User: A binder at this site on a DUF6841 domain-containing protein from Woeseia sp. must cover helix, strand and loop, burying greasy side chains while compensating polar groups for the water they lose.

The target is: MRLGKREILVGLVFLFGQLAHADDASAKIYEYFGVFNDKDLEQITNNIYAMPLLVGGGEGHLVWNDAESATNSLRNTYKEIESRGWKASVIDNTKTCTLSANLALVDVKFSRMNGEGKAIPPEIRTTLYVLKKTAEGWRIIAFFGHGSAHRPSC

The starting nanobody is: QVQLQESGGGTVQPGGSLKLSCSAAPETSISSFTMGWFRQAPGQEREFVAGIMSSGLVTYYADSVKGRFTISRDNAMNAVYLQMNSVKAEDTAVYYCAAMKYPGRLGNPDNYDYWGQGTQVTVSS

In silico complex, binder last:
Amino acid sequence: MRLGKREILVGLVFLFGQLAHADDASAKIYEYFGVFNDKDLEQITNNIYAMPLLVGGGEGHLVWNDAESATNSLRNTYKEIESRGWKASVIDNTKTCTLSANLALVDVKFSRMNGEGKAIPPEIRTTLYVLKKTAEGWRIIAFFGHGSAHRPSC
Amino acid sequence: QVQLQESGGGTVQPGGSLKLSCSAAPETSISSFTMGWFRQAPGQEREFVAGIMSSGLVTYYADSVKGRFTISRDNAMNAVYLQMNSVKAEDTAVYYCAAMKYPGRLGNPDNYDYWGQGTQVTVSS
């Protein structure tokens, strides 16, 4: 039985043909933030990312070709954010655009929190995630930090 | 379907202390959840008291309890606790434990997916 966001159905039962796509992609992003906060690199590289992974934002972009390169890059990311007091990242909201049955965009506004539950600047953090549905489920194939208050509309 | 059970409620004198516990059945681990305590006094809306993320490294408190209450967790015991010190009459309420499956703002009740049935705390002389 699927759990949706809202399913006020009178008759019973229910299946929404269109429900599965948007909720499933955004659900993978919520799962990602959880395992990222746990620093569970094996779960991230095996069950969240799909390689090759394109990473962008700011001045350039990188391709992470395999689990080893992603793992090394994540370790460096943790070192950098922890040096500024990071203890967890929390999602403030998401905006999801489902482009097809197996391709979606999820833009995430999130905060980085220190141990006292206070957000670490900058005040606005946004990242666009591109997800593709594989035989094993939705996977992140690219993401781009943008810091913009402009969010996708679809 | 996470079933949360609070315990440890009761009557306590002003200035006293009380420790609340919240646990889930052994087959349902809460170690990956952010956990929170909320309270509701008669005629009032449910309000946030304290929250703790899965790692135990992030805690957050309502201003009204900061310095007096401490939230903690013991993932091996599948439990979260609220130590209430220096209690005041205004702390009288039903206290609810809640769990958030995925990380969100700790003070926002809409982020919590599972709720316990509550335990009464009464501060009276």
């Amino acid at each position: 039985m699927r759990l949706g966001k809202r399913e006020i159905l009178v008759g019973l039962v229910f299946l929404f043909g269109q429900l599965a796509h948007a909720d499933d992609a955004s659900a993978k992003i919520y799962e990602y933030f959880g395992v990222f906060n746990d620093k569970d690199l094996e779960q991230i590289t095996n069950n969240i990312y799909a390689m090759p992974l394109l990473v962008g934002g700011g001045e350039g972009h990188l391709v992470w070709n395999d689990a080893e390169s992603a793992t090394n890059s994540l370790r460096n990311t943790y070192k950098e954010i922890e040096s500024r007091g990071w203890k967890a990242s929390v999602i403030d909201n998401t905006k999801t655009c489902t482009l097809s049955a197996n391709l979606a965009l999820v833009d995430v506004k999130f905060s980085r929190m220190n141990g006292e539950g206070k957000a670490i600047p900058p005040e606005i953090r946004t990242t666009l995630y591109v997800l593709k549905k594989t035989a094993e489920g939705w996977r992140i194939i690219a993401f781009f930090g943008h810091g913009s208050a402009h969010r996708p509309s679809c | 379907q996470v079933q949360l059970q609070e315990s440890g409620g009761g009557t306590v004198q002003p200035g006293g202390s009380l420790k609340l516990s919240c646990s889930a059945a052994p087959e349902t681990s809460i170690s990956s959840f952010t956990m929170g305590w909320f309270r509701q006094a008669p005629g009032q809306e449910r309000e946030f008291v304290a929250g703790i993320m899965s790692s135990g490294l992030v805690t957050y408190y309502a201003d009204s309890v900061k310095g007096r209450f401490t939230i903690s967790r013991d993932n091996a015991m599948n439990a979260v606790y609220l130590q209430m010190n220096s209690v005041k009459a205004e702390d009288t309420a039903v206290y609810y434990c809640a769990a958030m499956k995925y990380p969100g703002r700790l003070g926002n009740p809409d982020n919590y997916d599972y709720w316990g049935q509550g335990t009464q705390v009464t501060v009276s002389s």

How do they meet, numbering each chain sequentially?

Reply: Every structure and binding outcome here is predicted, and none is measured. In the binder's CDR2, M53 rests on target A88 and V90, L57 and V58 lie against K87, and T59 hydrogen-bonds to G115. In CDR3, Y102 and P103 contact a target helix, P103 also bonds to I91, and R105 forms a salt bridge with D92 and a hydrogen bond with S111.

User: Each candidate is one binder mutation to the incumbent, the best design so far. Y102 lies against target Y30 and E31. Tell me whether Y102F affects binding.

Reply: It seems to: predicted binding weakens. No reliable pose emerges, so the hydroxyl may matter, but its role is unclear.

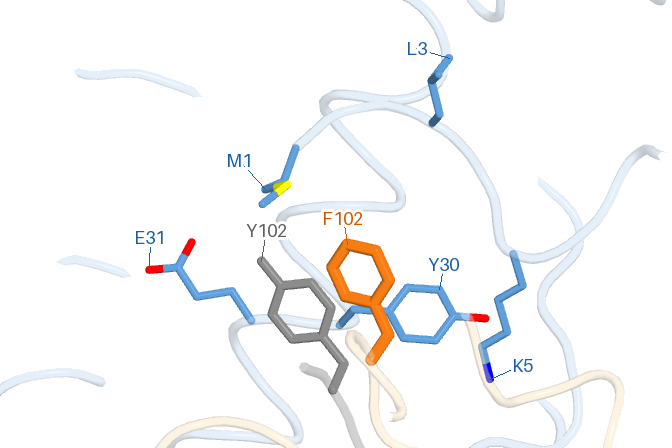
Y102F near target Y30 and E31, with the old side chain gray, the new one orange and target residues blue. These views use one predicted model apiece and draw its polar contacts as dashes; the text goes by what most predictions agree on, which may be fewer bonds.

User: Does Y102G, removing that side chain from Y30 and E31 altogether, weaken the interaction?

Reply: Yes, it is predicted to, again without a dependable pose. Glycine probably sacrifices packing and loosens the loop.

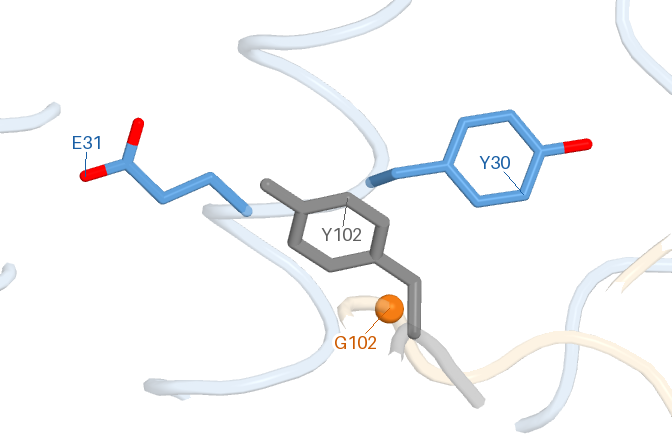
Y102G beside target Y30 and E31.

User: T59 makes a backbone-to-backbone hydrogen bond with target G115. Does T59A leave binding unchanged?

Reply: No, computed binding goes down, and the placement becomes uncertain. Alanine has the same backbone groups, so threonine's branched side chain may help position them.

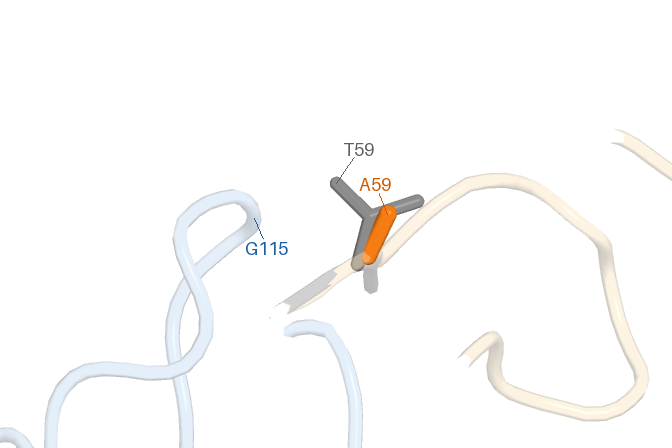
T59A, laid onto the earlier design's pose, near target G115.

User: G104 in CDR3 only grazes target V90 and I91. Would G104K tighten or loosen the grip?

Reply: Tighten it greatly, by prediction, and this candidate becomes the incumbent. K104 packs against target Y30, while P103 loses its contact with V90. Lysine's long hydrocarbon stem suits an aromatic surface, and replacing glycine may also steady the loop.

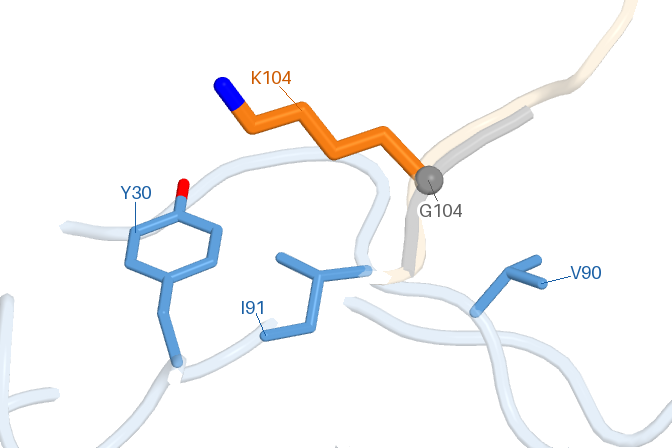
G104K with target Y30, V90 and I91.

User: L57 rests on target K87. What is the net effect of L57I?

Reply: A predicted net loss. I57 still touches K87, so the contacts don't explain it. Branching next to the backbone may fit this turn poorly.

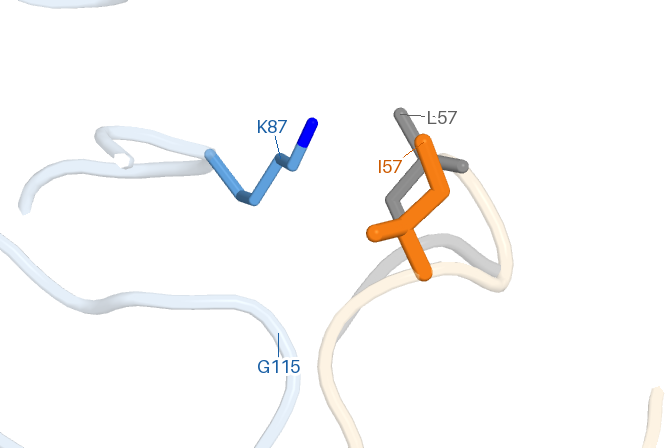
L57I with target K87 and G115.

User: Tell me whether Y102W, at the tyrosine touching target Y30 and E31, affects binding.

Reply: It doesn't appear to in the predictions, so tyrosine stays. W102 keeps Y30 and trades E31 for A27. Another large ring bearing a polar group seems an adequate substitute.

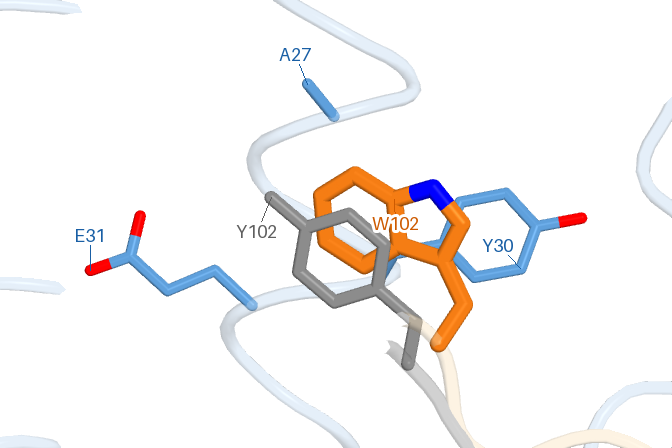
Y102W with target A27, Y30 and E31.

User: P103 sits on target F33 and G34, its backbone bonded to I91. Does P103V weaken the interaction?

Reply: Yes, predicted binding falls sharply, and no convincing pose remains. Proline's ring probably holds the loop in a shape that serves both helix packing and the backbone bond.

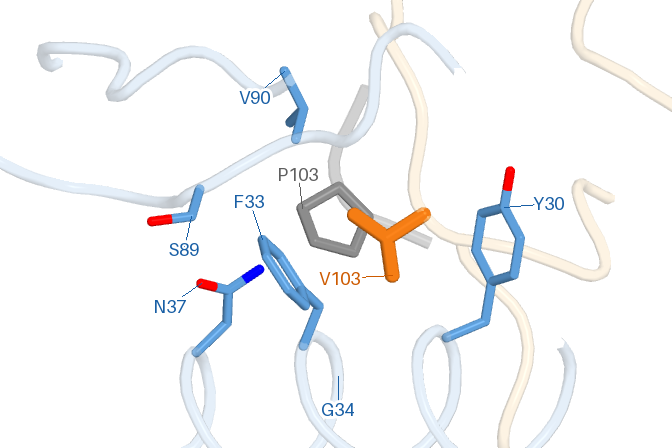
P103V among target Y30, F33, G34 and V90.

User: With K104 now present and Y102 still against target Y30 and E31, does Y102F leave binding unchanged?

Reply: No, modelled binding goes down. This time there is a pose, with F102 touching Y30 but not E31. Tyrosine and tryptophan both offer extra reach and a hydrogen-bond donor. Either could matter, though no such bond is seen.

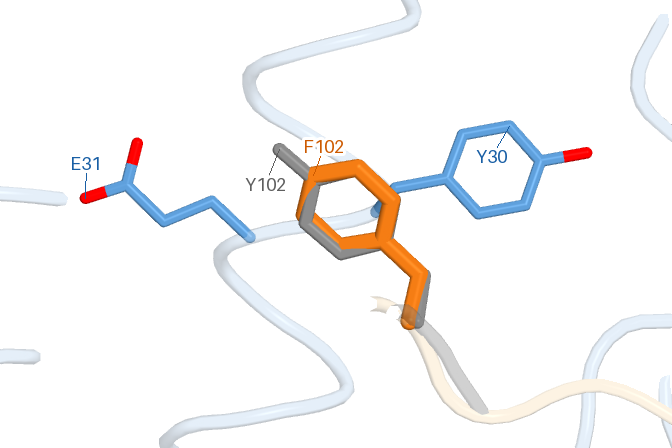
Y102F beside target Y30 and E31.

User: S55 in CDR2 has no consistent target contact. Would S55N tighten or loosen the grip?

Reply: It is expected to tighten it, and N55 joins K104 in the incumbent. It hydrogen-bonds to the backbones of target N37 and K87. The longer amide apparently links helix and strand through groups that serine cannot reach.

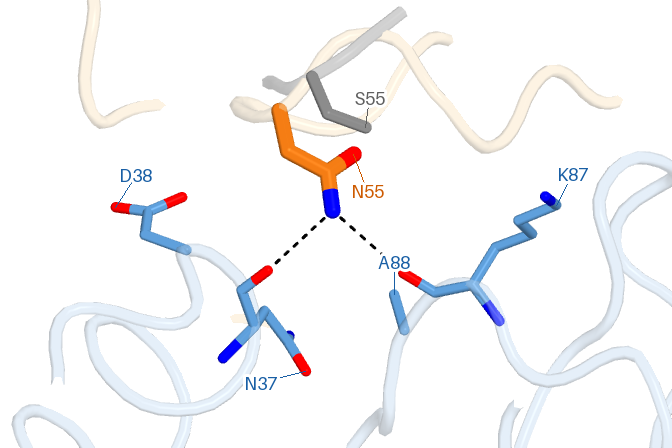
S55N with target N37, D38, K87 and A88.

User: Its neighbor S54 just brushes target D38. What is the net effect of S54F?

Reply: A large predicted loss. F54 packs against N37 and D38, but N55 loses its bond to N37. The ring likely crowds a polar spot, gaining contact at the expense of a hydrogen bond.

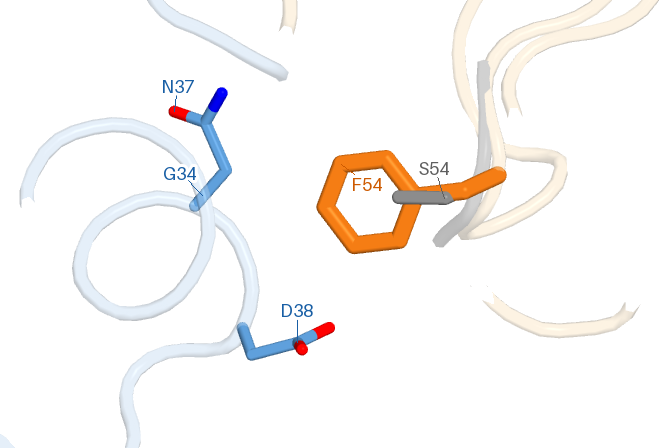
S54F with target G34, N37 and D38.

User: G107 in CDR3 makes no lasting contact with the target. Tell me whether G107A affects binding.

Reply: It doesn't appear to: the prediction is about the same, and glycine stays. A107 makes no steady contact either, and the loop seems to tolerate the methyl group.

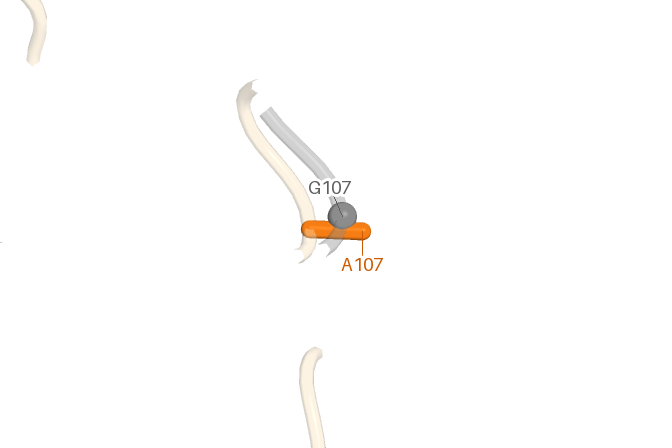
G107A, with no target residue close enough to draw.

User: Does P103L, replacing the proline on target F33 and G34 that bonds to I91, weaken the interaction?

Reply: Yes, severely in the model, with no trustworthy pose. As valine fares similarly, hydrophobicity seems insufficient without proline's compact shape and backbone restraint.

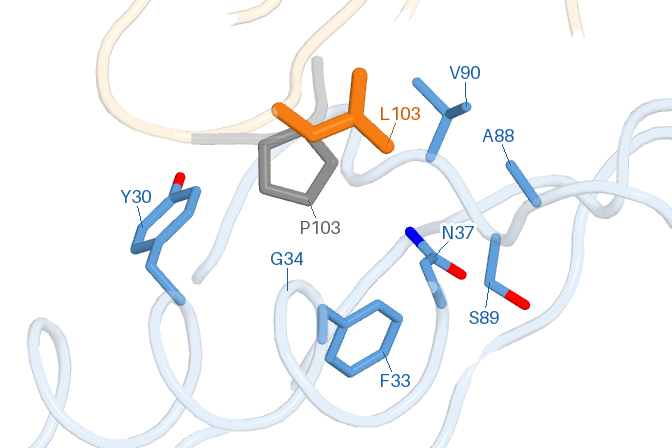
P103L among target F33, G34, N37 and V90.

User: Does T59Y, at the backbone link to target G115, leave binding unchanged?

Reply: No, predicted binding drops. The G115 bond survives, but N55's bond to N37 disappears. With both smaller and larger replacements doing worse, threonine may help set the shape of CDR2.

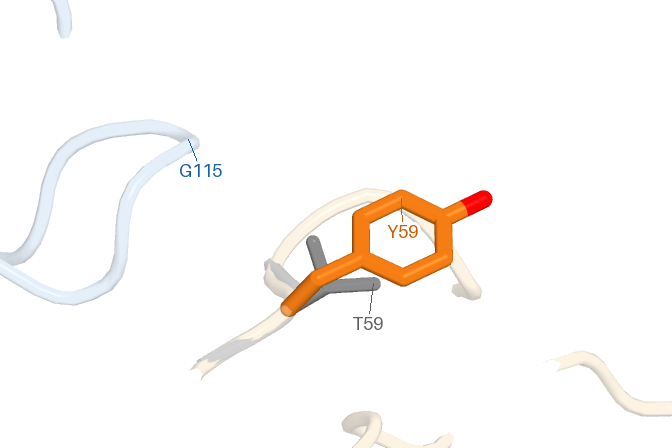
T59Y near target G115.

User: Would S54L, at the serine skimming target D38, tighten or loosen the grip?

Reply: Loosen it greatly, the predictions say. L54 contacts target N37 and A88, and P103 regains V90, but N55 loses both backbone bonds and L57 leaves K87. As with phenylalanine, greasy bulk here probably displaces CDR2.

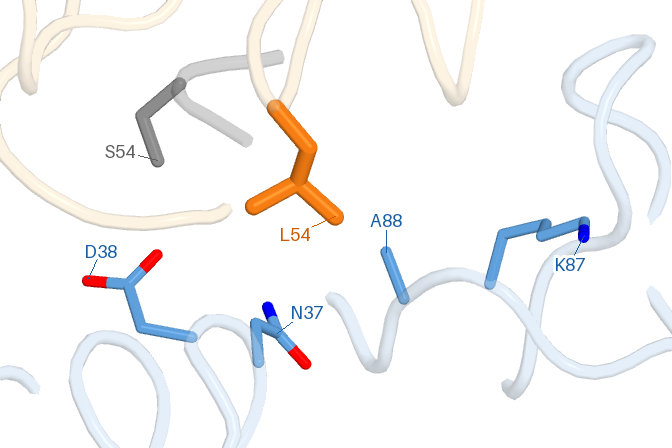
S54L with target N37, D38, K87 and A88.

User: Binder T34, in CDR1, has no stable target contact. What is the net effect of T34N?

Reply: A predicted net gain, so it enters the incumbent. N34 has no steady contact either, leaving the gain unexplained. An indirect effect on neighboring loops is possible.

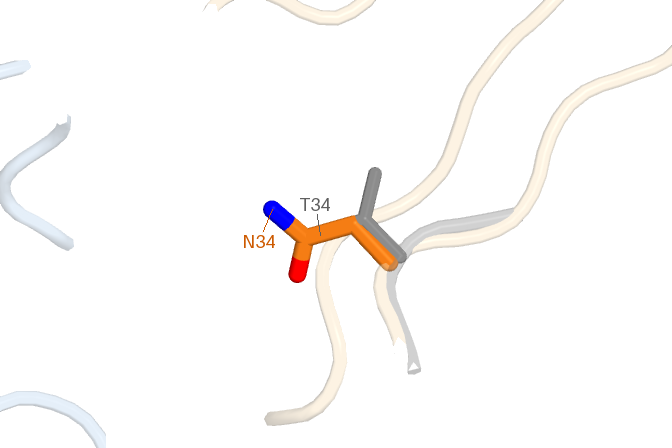
T34N, with no target residue near enough to draw.

User: Tell me whether L57M, at the leucine against target K87, affects binding.

Reply: It doesn't appear to, as computed, and leucine stays. M57 keeps the K87 contact. Like leucine and unlike isoleucine, methionine is unbranched next to the backbone, which may explain the tolerance.

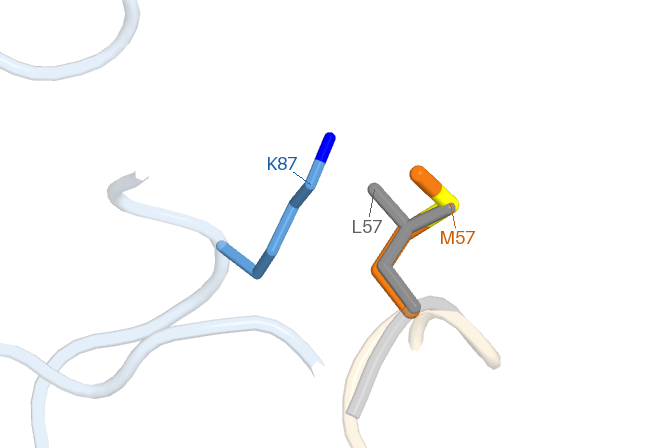
L57M beside target K87.

User: Which design is best overall, and what does this target want?

Reply: The best carries G104K, S55N and T34N. It is predicted to bind far better than the start, with a confidently modelled interface.

Its sequence is: QVQLQESGGGTVQPGGSLKLSCSAAPETSISSFNMGWFRQAPGQEREFVAGIMSNGLVTYYADSVKGRFTISRDNAMNAVYLQMNSVKAEDTAVYYCAAMKYPKRLGNPDNYDYWGQGTQVTVSS

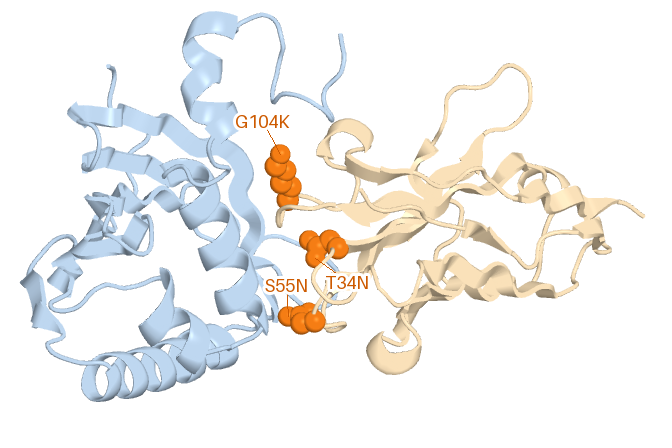
The final complex, with the target pale blue, the binder pale orange and the changed side chains as orange spheres.

In CDR3, the predictions favor tyrosine or tryptophan at 102 and lysine at 104, both against target Y30, with proline at 103 packing on F33 and bonding to I91. R105 meets V90, D92 and S111, though no candidate tests it.

In CDR2, they favor a small serine at 54, asparagine at 55 to reach the target's N37 and K87 backbones, leucine or methionine at 57 against K87, and threonine at 59 opposite G115. M53 on A88 and V90, V58 on K87 and Y60 on G117 add untested packing. Asparagine at binder position 34 is also favored, for unclear reasons.

The predictions argue against phenylalanine or glycine at 102, replacing P103 or T59, isoleucine at 57, and hydrophobic bulk at 54, where added contact comes at the cost of neighboring hydrogen bonds.